Student: The target is an ester cyclase from a candidate division KSB1 bacterium: MFEDNKALIRQYLAALSGKDKPESIVNIYVSDEKLRQHIKQFESAFPRYKLTLDDMIAEGNKVAVRATWHGIHKGEFMGIQPTSKQVALTGILIYRIVNGRIVDHWMSFDNLELMRQFGVIPDD

The starting binder is a nanobody: EVQLQASGGGLVQAGGSLRLSCAASRSISDFIRHGWYRQAPGKQRELVASIYVADSTNYPDSVKGRFAISRDNAENTVYLQMNSLKPEDTAVYYCNTMTEDFQIFWGQGTQVTVSS

Predicted starting complex, target first:
Amino acid sequence: MFEDNKALIRQYLAALSGKDKPESIVNIYVSDEKLRQHIKQFESAFPRYKLTLDDMIAEGNKVAVRATWHGIHKGEFMGIQPTSKQVALTGILIYRIVNGRIVDHWMSFDNLELMRQFGVIPDD
Amino acid sequence: EVQLQASGGGLVQAGGSLRLSCAASRSISDFIRHGWYRQAPGKQRELVASIYVADSTNYPDSVKGRFAISRDNAENTVYLQMNSLKPEDTAVYYCNTMTEDFQIFWGQGTQVTVSS
Repeated sequence: MFEDNKALIRQYLAALSGKDKPESIVNIYVSDEKLRQHIKQFESAFPRYKLTLDDMIAEGNKVAVRATWHGIHKGEFMGIQPTSKQVALTGILIYRIVNGRIVDHWMSFDNLELMRQFGVIPDD
Repeated sequence: EVQLQASGGGLVQAGGSLRLSCAASRSISDFIRHGWYRQAPGKQRELVASIYVADSTNYPDSVKGRFAISRDNAENTVYLQMNSLKPEDTAVYYCNTMTEDFQIFWGQGTQVTVSS
């Protein structure tokens, strides 16, 4: 059961990480509209962004991943015009899975570090 | 879910001032960015102001020195002070916000009309 859910998350990441993310592929794995919109928004600013799996645990219908997100800033994001900078952040995502699809998600990434990498707040 | 209400638009003569408000349905202390955008008829929506954590701000050249974004966490409200208004500032103005988990929410627009 939860090993099947871990396999789903591995398949989801393998299908999309570092690749174009057409809705037809996203919709195979994701029914959560919040996540569909997040993918669309991030892909528009960071074409073919990567989400690297660093660690994964599962319990019940939830899978938690520790992950590293990588992107190249090619579109407007947070009011910042494209910089072509490479951006990397670590964080945690939790996915809830029902009937072989992601139906909900929660994420926490180091947003202060992201802003430092964009130069909108000072380095510390 | 966050709901945003933009208000304070209206008709003003060139050279005048307006202050727009963007009231949030819950505390804004957790939000990592707020933005104001505008859209004139037949044009794409464009950024006019951003405010980030630690109150750093960013403006395009077209409004720099004339517009100022600010926030009041106690009132859960973000403001846009618009001074030295020009007819080309005529547009529908929208606010948005980004939460700590990178969800983006938009308010409905408020019309600003600057007469010559």

Where do they meet?

Tutor: Numbering each chain sequentially, the target offers loops at E76–I80 and V120–I121, helical residues including Q37, H38, Q41, F42, N111, L114 and M115, and strand residues L89, M107 and F109. All structures and outcomes here are model predictions, unverified by experiment. Each round mutates the parent, the best binder so far.

Student: Is R33D, in CDR1, expected to increase affinity?

Tutor: No, a large decrease is expected. R33 lies against target M78 and hydrogen-bonds to its backbone. Aspartate is short and cannot donate that bond, which may explain why no reliable binding mode emerges.

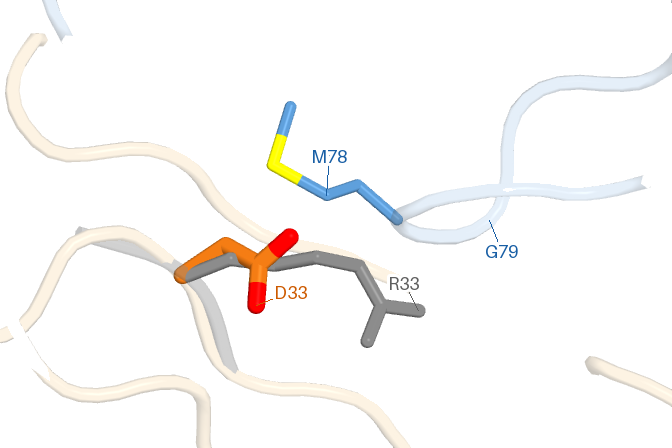
R33D overlaid on the parent's pose near target M78 and G79, with the old side chain gray, the new orange and target residues blue. Dashes in these pictures mark polar contacts in a single prediction; only those that persist from model to model count as bonds in the text.

Student: Is S50A, in CDR2, neutral for binding?

Tutor: No, it is predicted to be detrimental, and placement becomes uncertain. S50 only grazes target M78 and G79, so its contacts don't explain the loss.

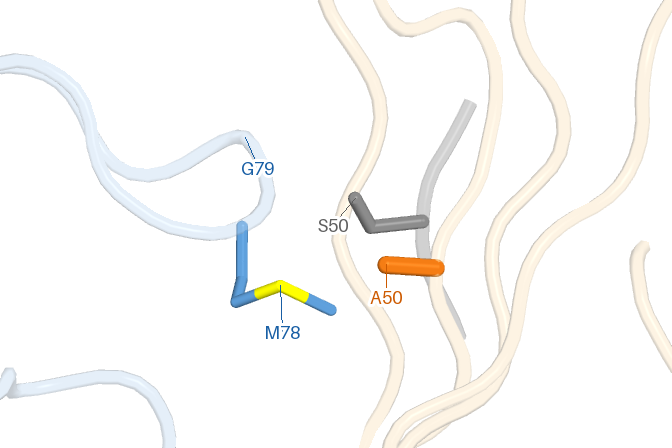
S50A beside target M78 and G79.

Student: What should S50R+M98A+F102P do to binding strength?

Tutor: Probably weaken it greatly, leaving no dependable pose. In CDR3, M98 rests on target F77 and M78, and F102 on F42, F109, N111 and L114. Shrinking both plausibly strips hydrophobic contact, though S50R could contribute.

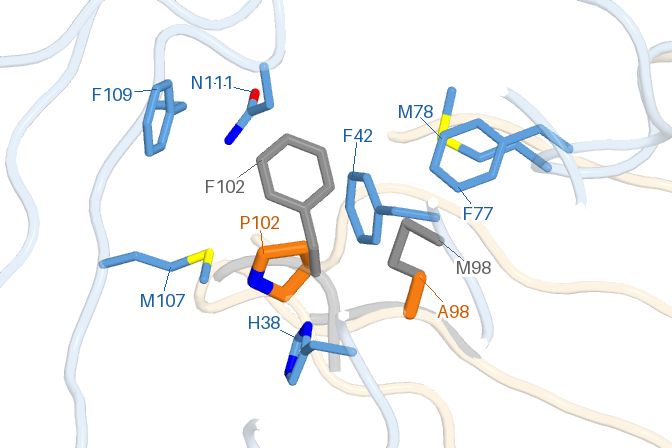
M98A and F102P overlaid on the parent's pose near target F42, F77, M78 and F109.

Student: How does R33K+I104R affect recognition of the target?

Tutor: Predicted recognition suffers badly, with no settled pose. Lysine keeps R33's charge but lacks its flat, hydrogen-bonding head, while arginine puts charge where CDR3's I104 meets target Q41. Either could be responsible.

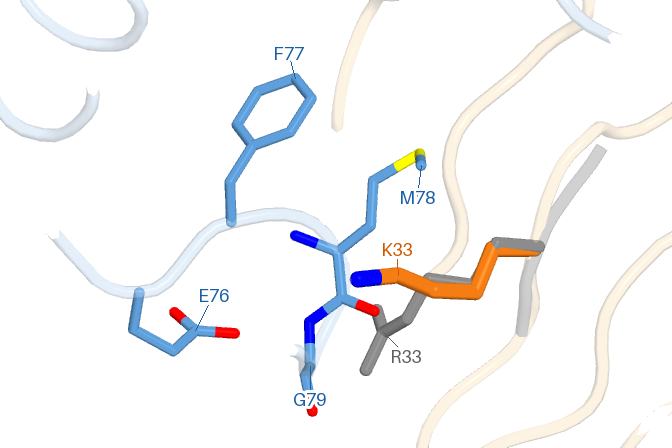
R33K overlaid on the parent's pose near target E76 through G79.

Student: How does R33A+S50D affect the thermodynamic favourability of binding?

Tutor: The computed favourability drops sharply, and the model cannot place the binder confidently. Alanine cannot reproduce R33's hold on target M78, and aspartate brings charge close to that greasy residue; both may hurt.

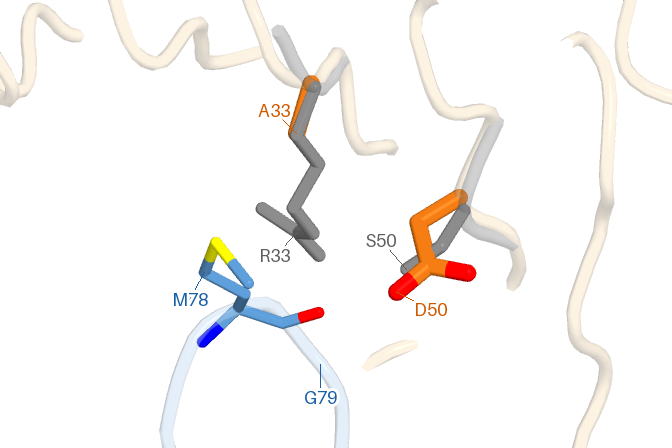
R33A and S50D overlaid on the parent's pose near target M78 and G79.

Student: Does binding survive R33Y+M98Y intact?

Tutor: Yes, and it is predicted to improve, making this the parent. Y33 covers target M78 and G79, hydrogen-bonding to the backbone of G79 instead of M78. Y98 keeps the contacts with F77 and M78. The binder's I32 also reaches M78, and its framework Y37 bonds to target E76. Position 33 evidently needs no charge, but neither mutation can claim the gain alone.

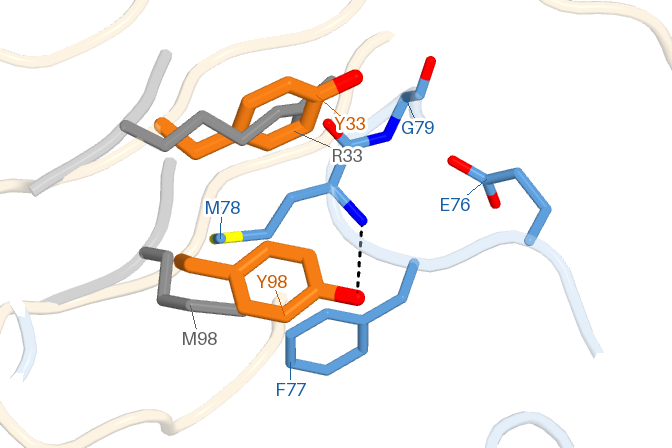
R33Y and M98Y against target E76 through G79.

Student: Should D101S, in CDR3, raise affinity?

Tutor: No real change is expected, so the parent stays. Both side chains merely brush target M107.

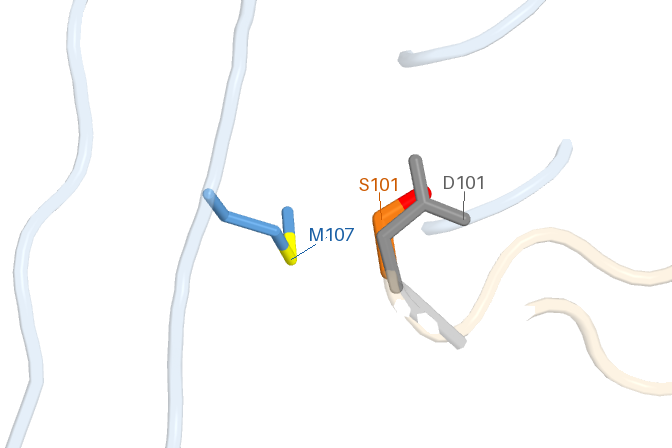
D101S near target M107.

Student: Is F102R a neutral change?

Tutor: No, it is predicted to be severely detrimental, with no trustworthy pose. F102 nestles against target F42, N111 and L114, a largely hydrophobic spot where burying a charge is probably costly.

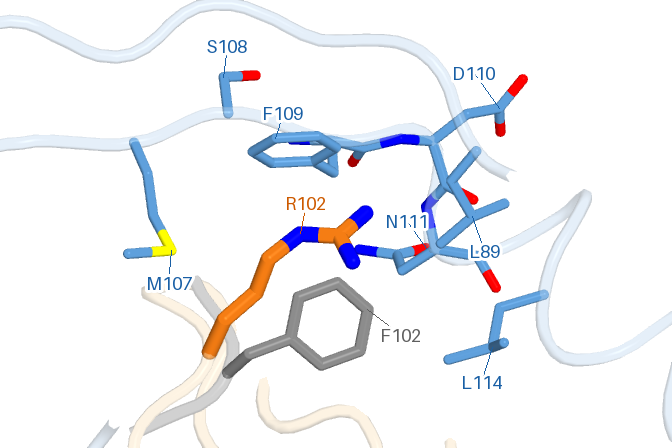
F102R overlaid on the parent's pose near target L89, F109, N111 and L114.

Student: What would you expect from Y52F+Y98R?

Tutor: Probably much weaker binding; the pose becomes unreliable. CDR2's Y52 touches target M78 and V120 and hydrogen-bonds to M78's backbone. Phenylalanine lacks its hydroxyl, while R98 brings charge to nonpolar F77 and M78. The effects cannot be separated.

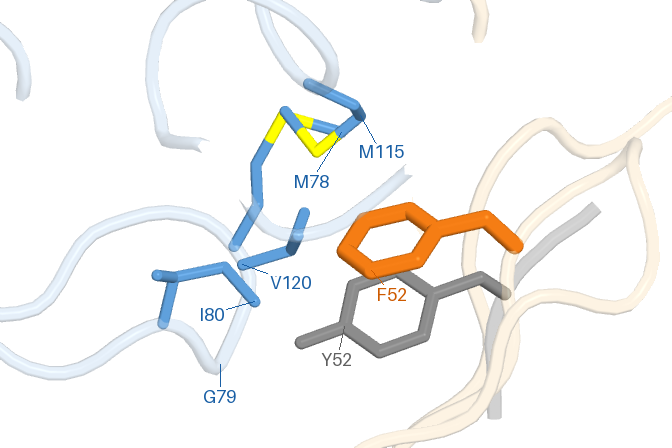
Y52F near target M78, M115 and V120.

Student: What does Y52G+Y98T do to recognition?

Tutor: Modelled recognition suffers heavily, without a convincing pose. Glycine removes Y52's whole side chain, and threonine may be too short to span target F77 and M78.

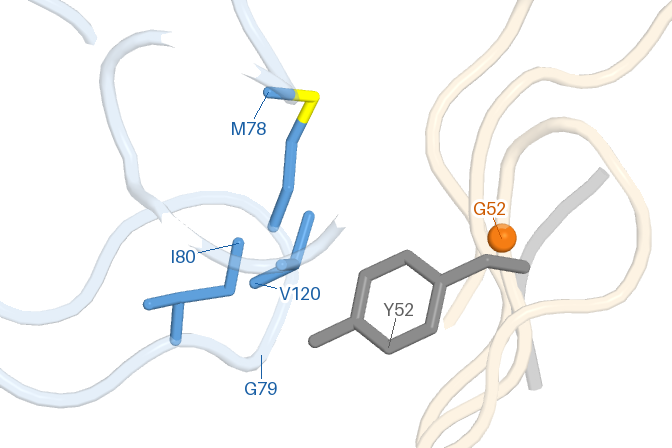
Y52G near target M78, I80 and V120.

Student: How does the favourability of binding respond to F102W?

Tutor: It goes up in the prediction, and this becomes the parent. W102 keeps target F42 and L114, extends to H38, W69, L89, M107 and F109, hydrogen-bonds to N111, and makes a backbone hydrogen bond with H38. The larger ring appears to fill this hydrophobic pocket better, and this mutation comes alone.

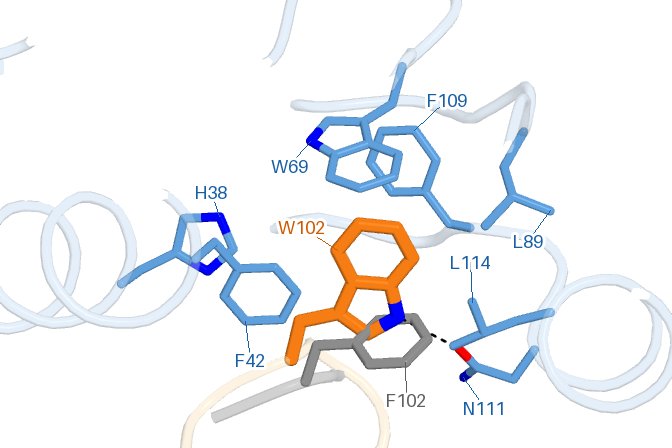
F102W among target H38, F42, W69, L89, F109, N111 and L114.

Student: Does binding come through S50N+Y52D intact?

Tutor: No, it is predicted to weaken drastically, with no clear placement. Aspartate can replace neither Y52's ring against target V120 nor its hydrogen bond to M78's backbone. N50 may add to the damage.

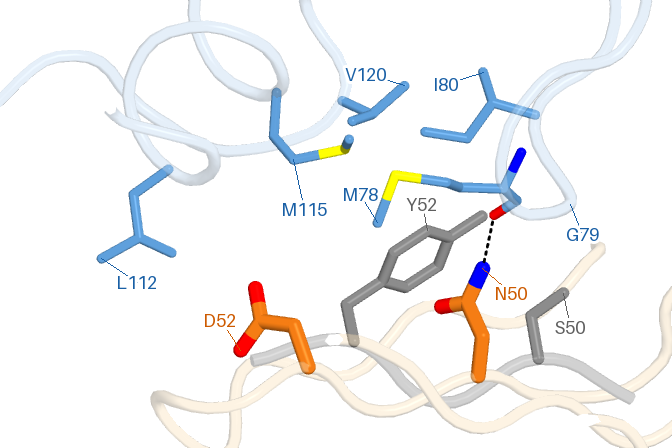
S50N and Y52D near target M78, G79 and V120.

Student: Is D55G+Y98M+Q103L expected to increase affinity?

Tutor: Yes, an increase is expected, and all three carry forward. The restored M98 gives up a hydrogen bond that Y98 makes to target M78 in the parent, but adds F42 to F77 and M78. In CDR3, L103 spreads from target K34 to Q37 and H38, and the binder's I104 gains a backbone bond to Q37. CDR2's position 55 has no stable contact either way. Broader nonpolar packing plausibly helps, though the credit is shared.

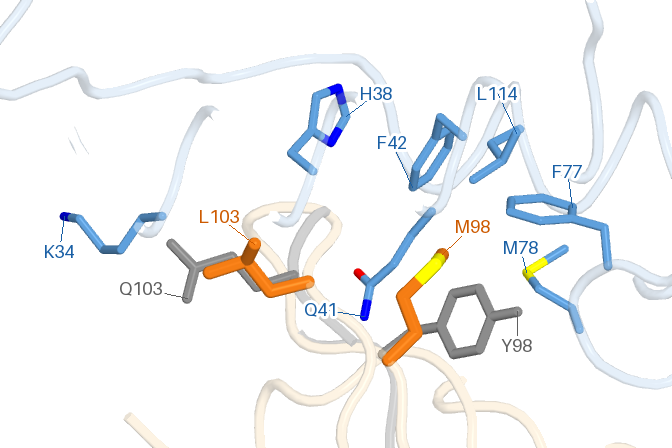
Y98M and Q103L near target K34, H38, F42, F77 and M78.

Student: Is Y33H neutral for binding?

Tutor: Yes, about neutral in the model, and Y33 stays. Histidine lets go of target G79 but still lies on M78 and bonds to its backbone, so either ring seems to serve. The binder's L103 and I104 lose their contacts with target Q37, and L103 with H38, at no evident cost.

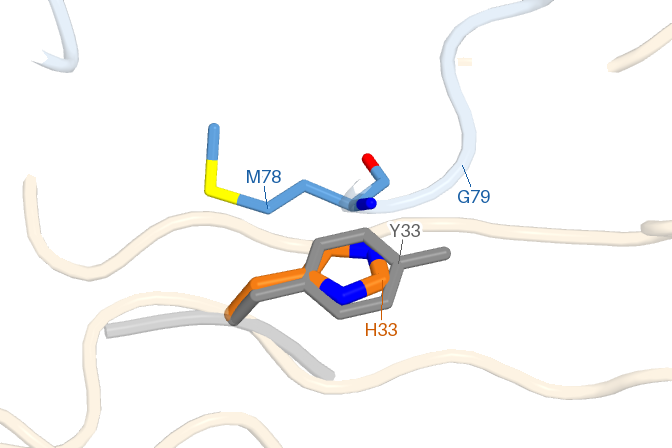
Y33H beside target M78 and G79.

Student: What might V53L+A54F+W102L do to binding strength?

Tutor: Probably little, so the parent stands. L102 keeps only target F109 from tryptophan's many partners, and the binder's L103 and I104 lose contacts too. In CDR2, L53 holds target M115 as valine does, while F54 settles onto I121, which alanine hardly reaches. That gain may offset the losses.

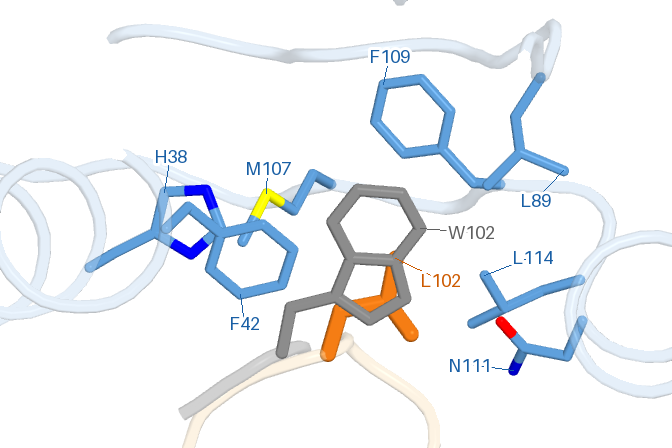
W102L among target F42, L89, F109, N111 and L114.

Student: How does M98V+T99P affect recognition?

Tutor: Predicted recognition suffers greatly. V98 keeps target M78 but loses F42 and F77. CDR2 sheds contacts with target M78, M115 and V120, despite new packing by the binder's I32 and I104. Valine is probably too short, though proline, with no lasting target contact, could distort CDR3.

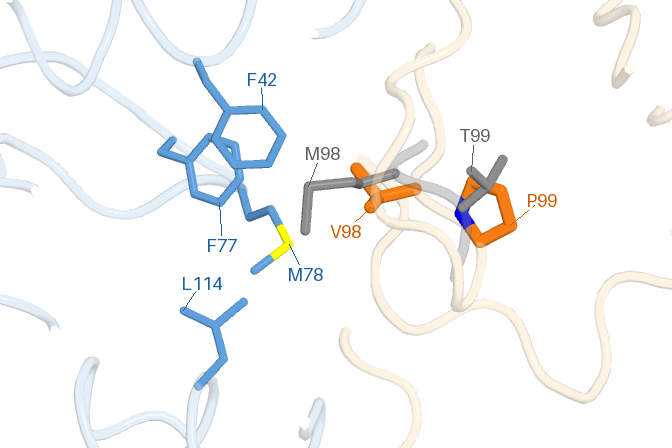
M98V and T99P near target F42, F77, M78 and L114.

Student: How is the favourability of binding affected by I104T?

Tutor: It is computed to go down. Threonine keeps the backbone bond to target Q41 but stops packing against it, and both it and the binder's L103 lose Q37. Since Q37 contacts also vanish in neutral rounds, the lost Q41 packing is the likelier cause.

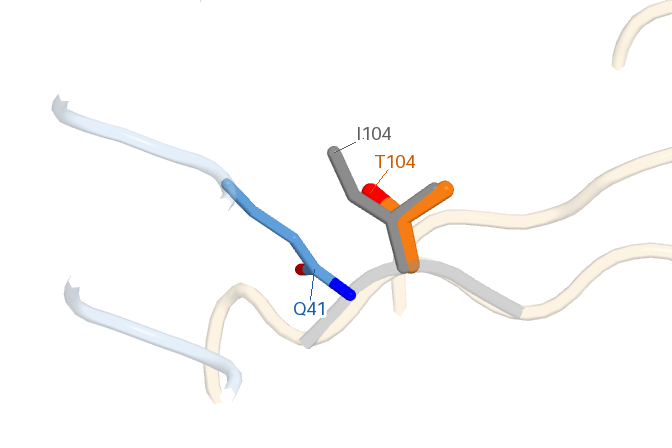
I104T beside target Q41.

Student: Does binding survive E100S, in CDR3?

Tutor: Yes, it is predicted to remain about the same. E100 has no persistent contact, and S100 adds a backbone bond to target N111 without apparent benefit, so the parent is kept.

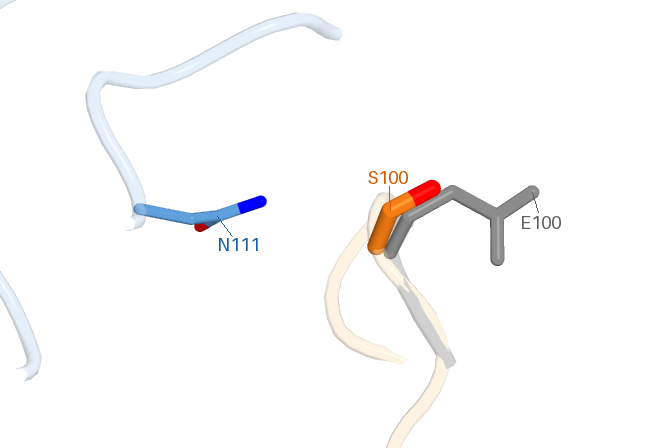
E100S near target N111.

Student: Which design is best overall?

Tutor: The one carrying R33Y+D55G+F102W+Q103L, with a confidently modelled interface and far better predicted binding than the start: EVQLQASGGGLVQAGGSLRLSCAASRSISDFIYHGWYRQAPGKQRELVASIYVAGSTNYPDSVKGRFAISRDNAENTVYLQMNSLKPEDTAVYYCNTMTEDWLIFWGQGTQVTVSS

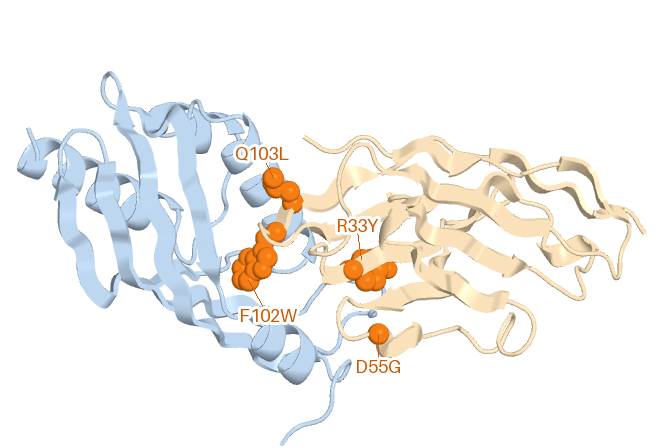
The final complex, with the target pale blue, the binder pale orange and side chains that differ from the start as orange spheres.

Student: What does this target want from a binder?

Tutor: The predictions favor two anchors. At the target's F77–G79 loop, they favor a hydrogen-bonding ring, tyrosine or histidine, at binder position 33, and a long hydrophobic residue such as methionine at 98. Serine at 50 and tyrosine at 52 look worth keeping, although Y52 never changes alone.

In the target's pocket of F42, L89, F109 and L114, they favor tryptophan at binder position 102; leucine is tolerated alongside larger residues at 53 and 54. Nearby, the binder's I104 and perhaps L103 supply useful nonpolar packing along the target's K34–Q41 helix, while its positions 100 and 101 accept serine.

The predictions argue against aspartate at binder position 33, arginine at 102 and threonine at 104, and, less certainly, against small or charged residues at 52 and 98.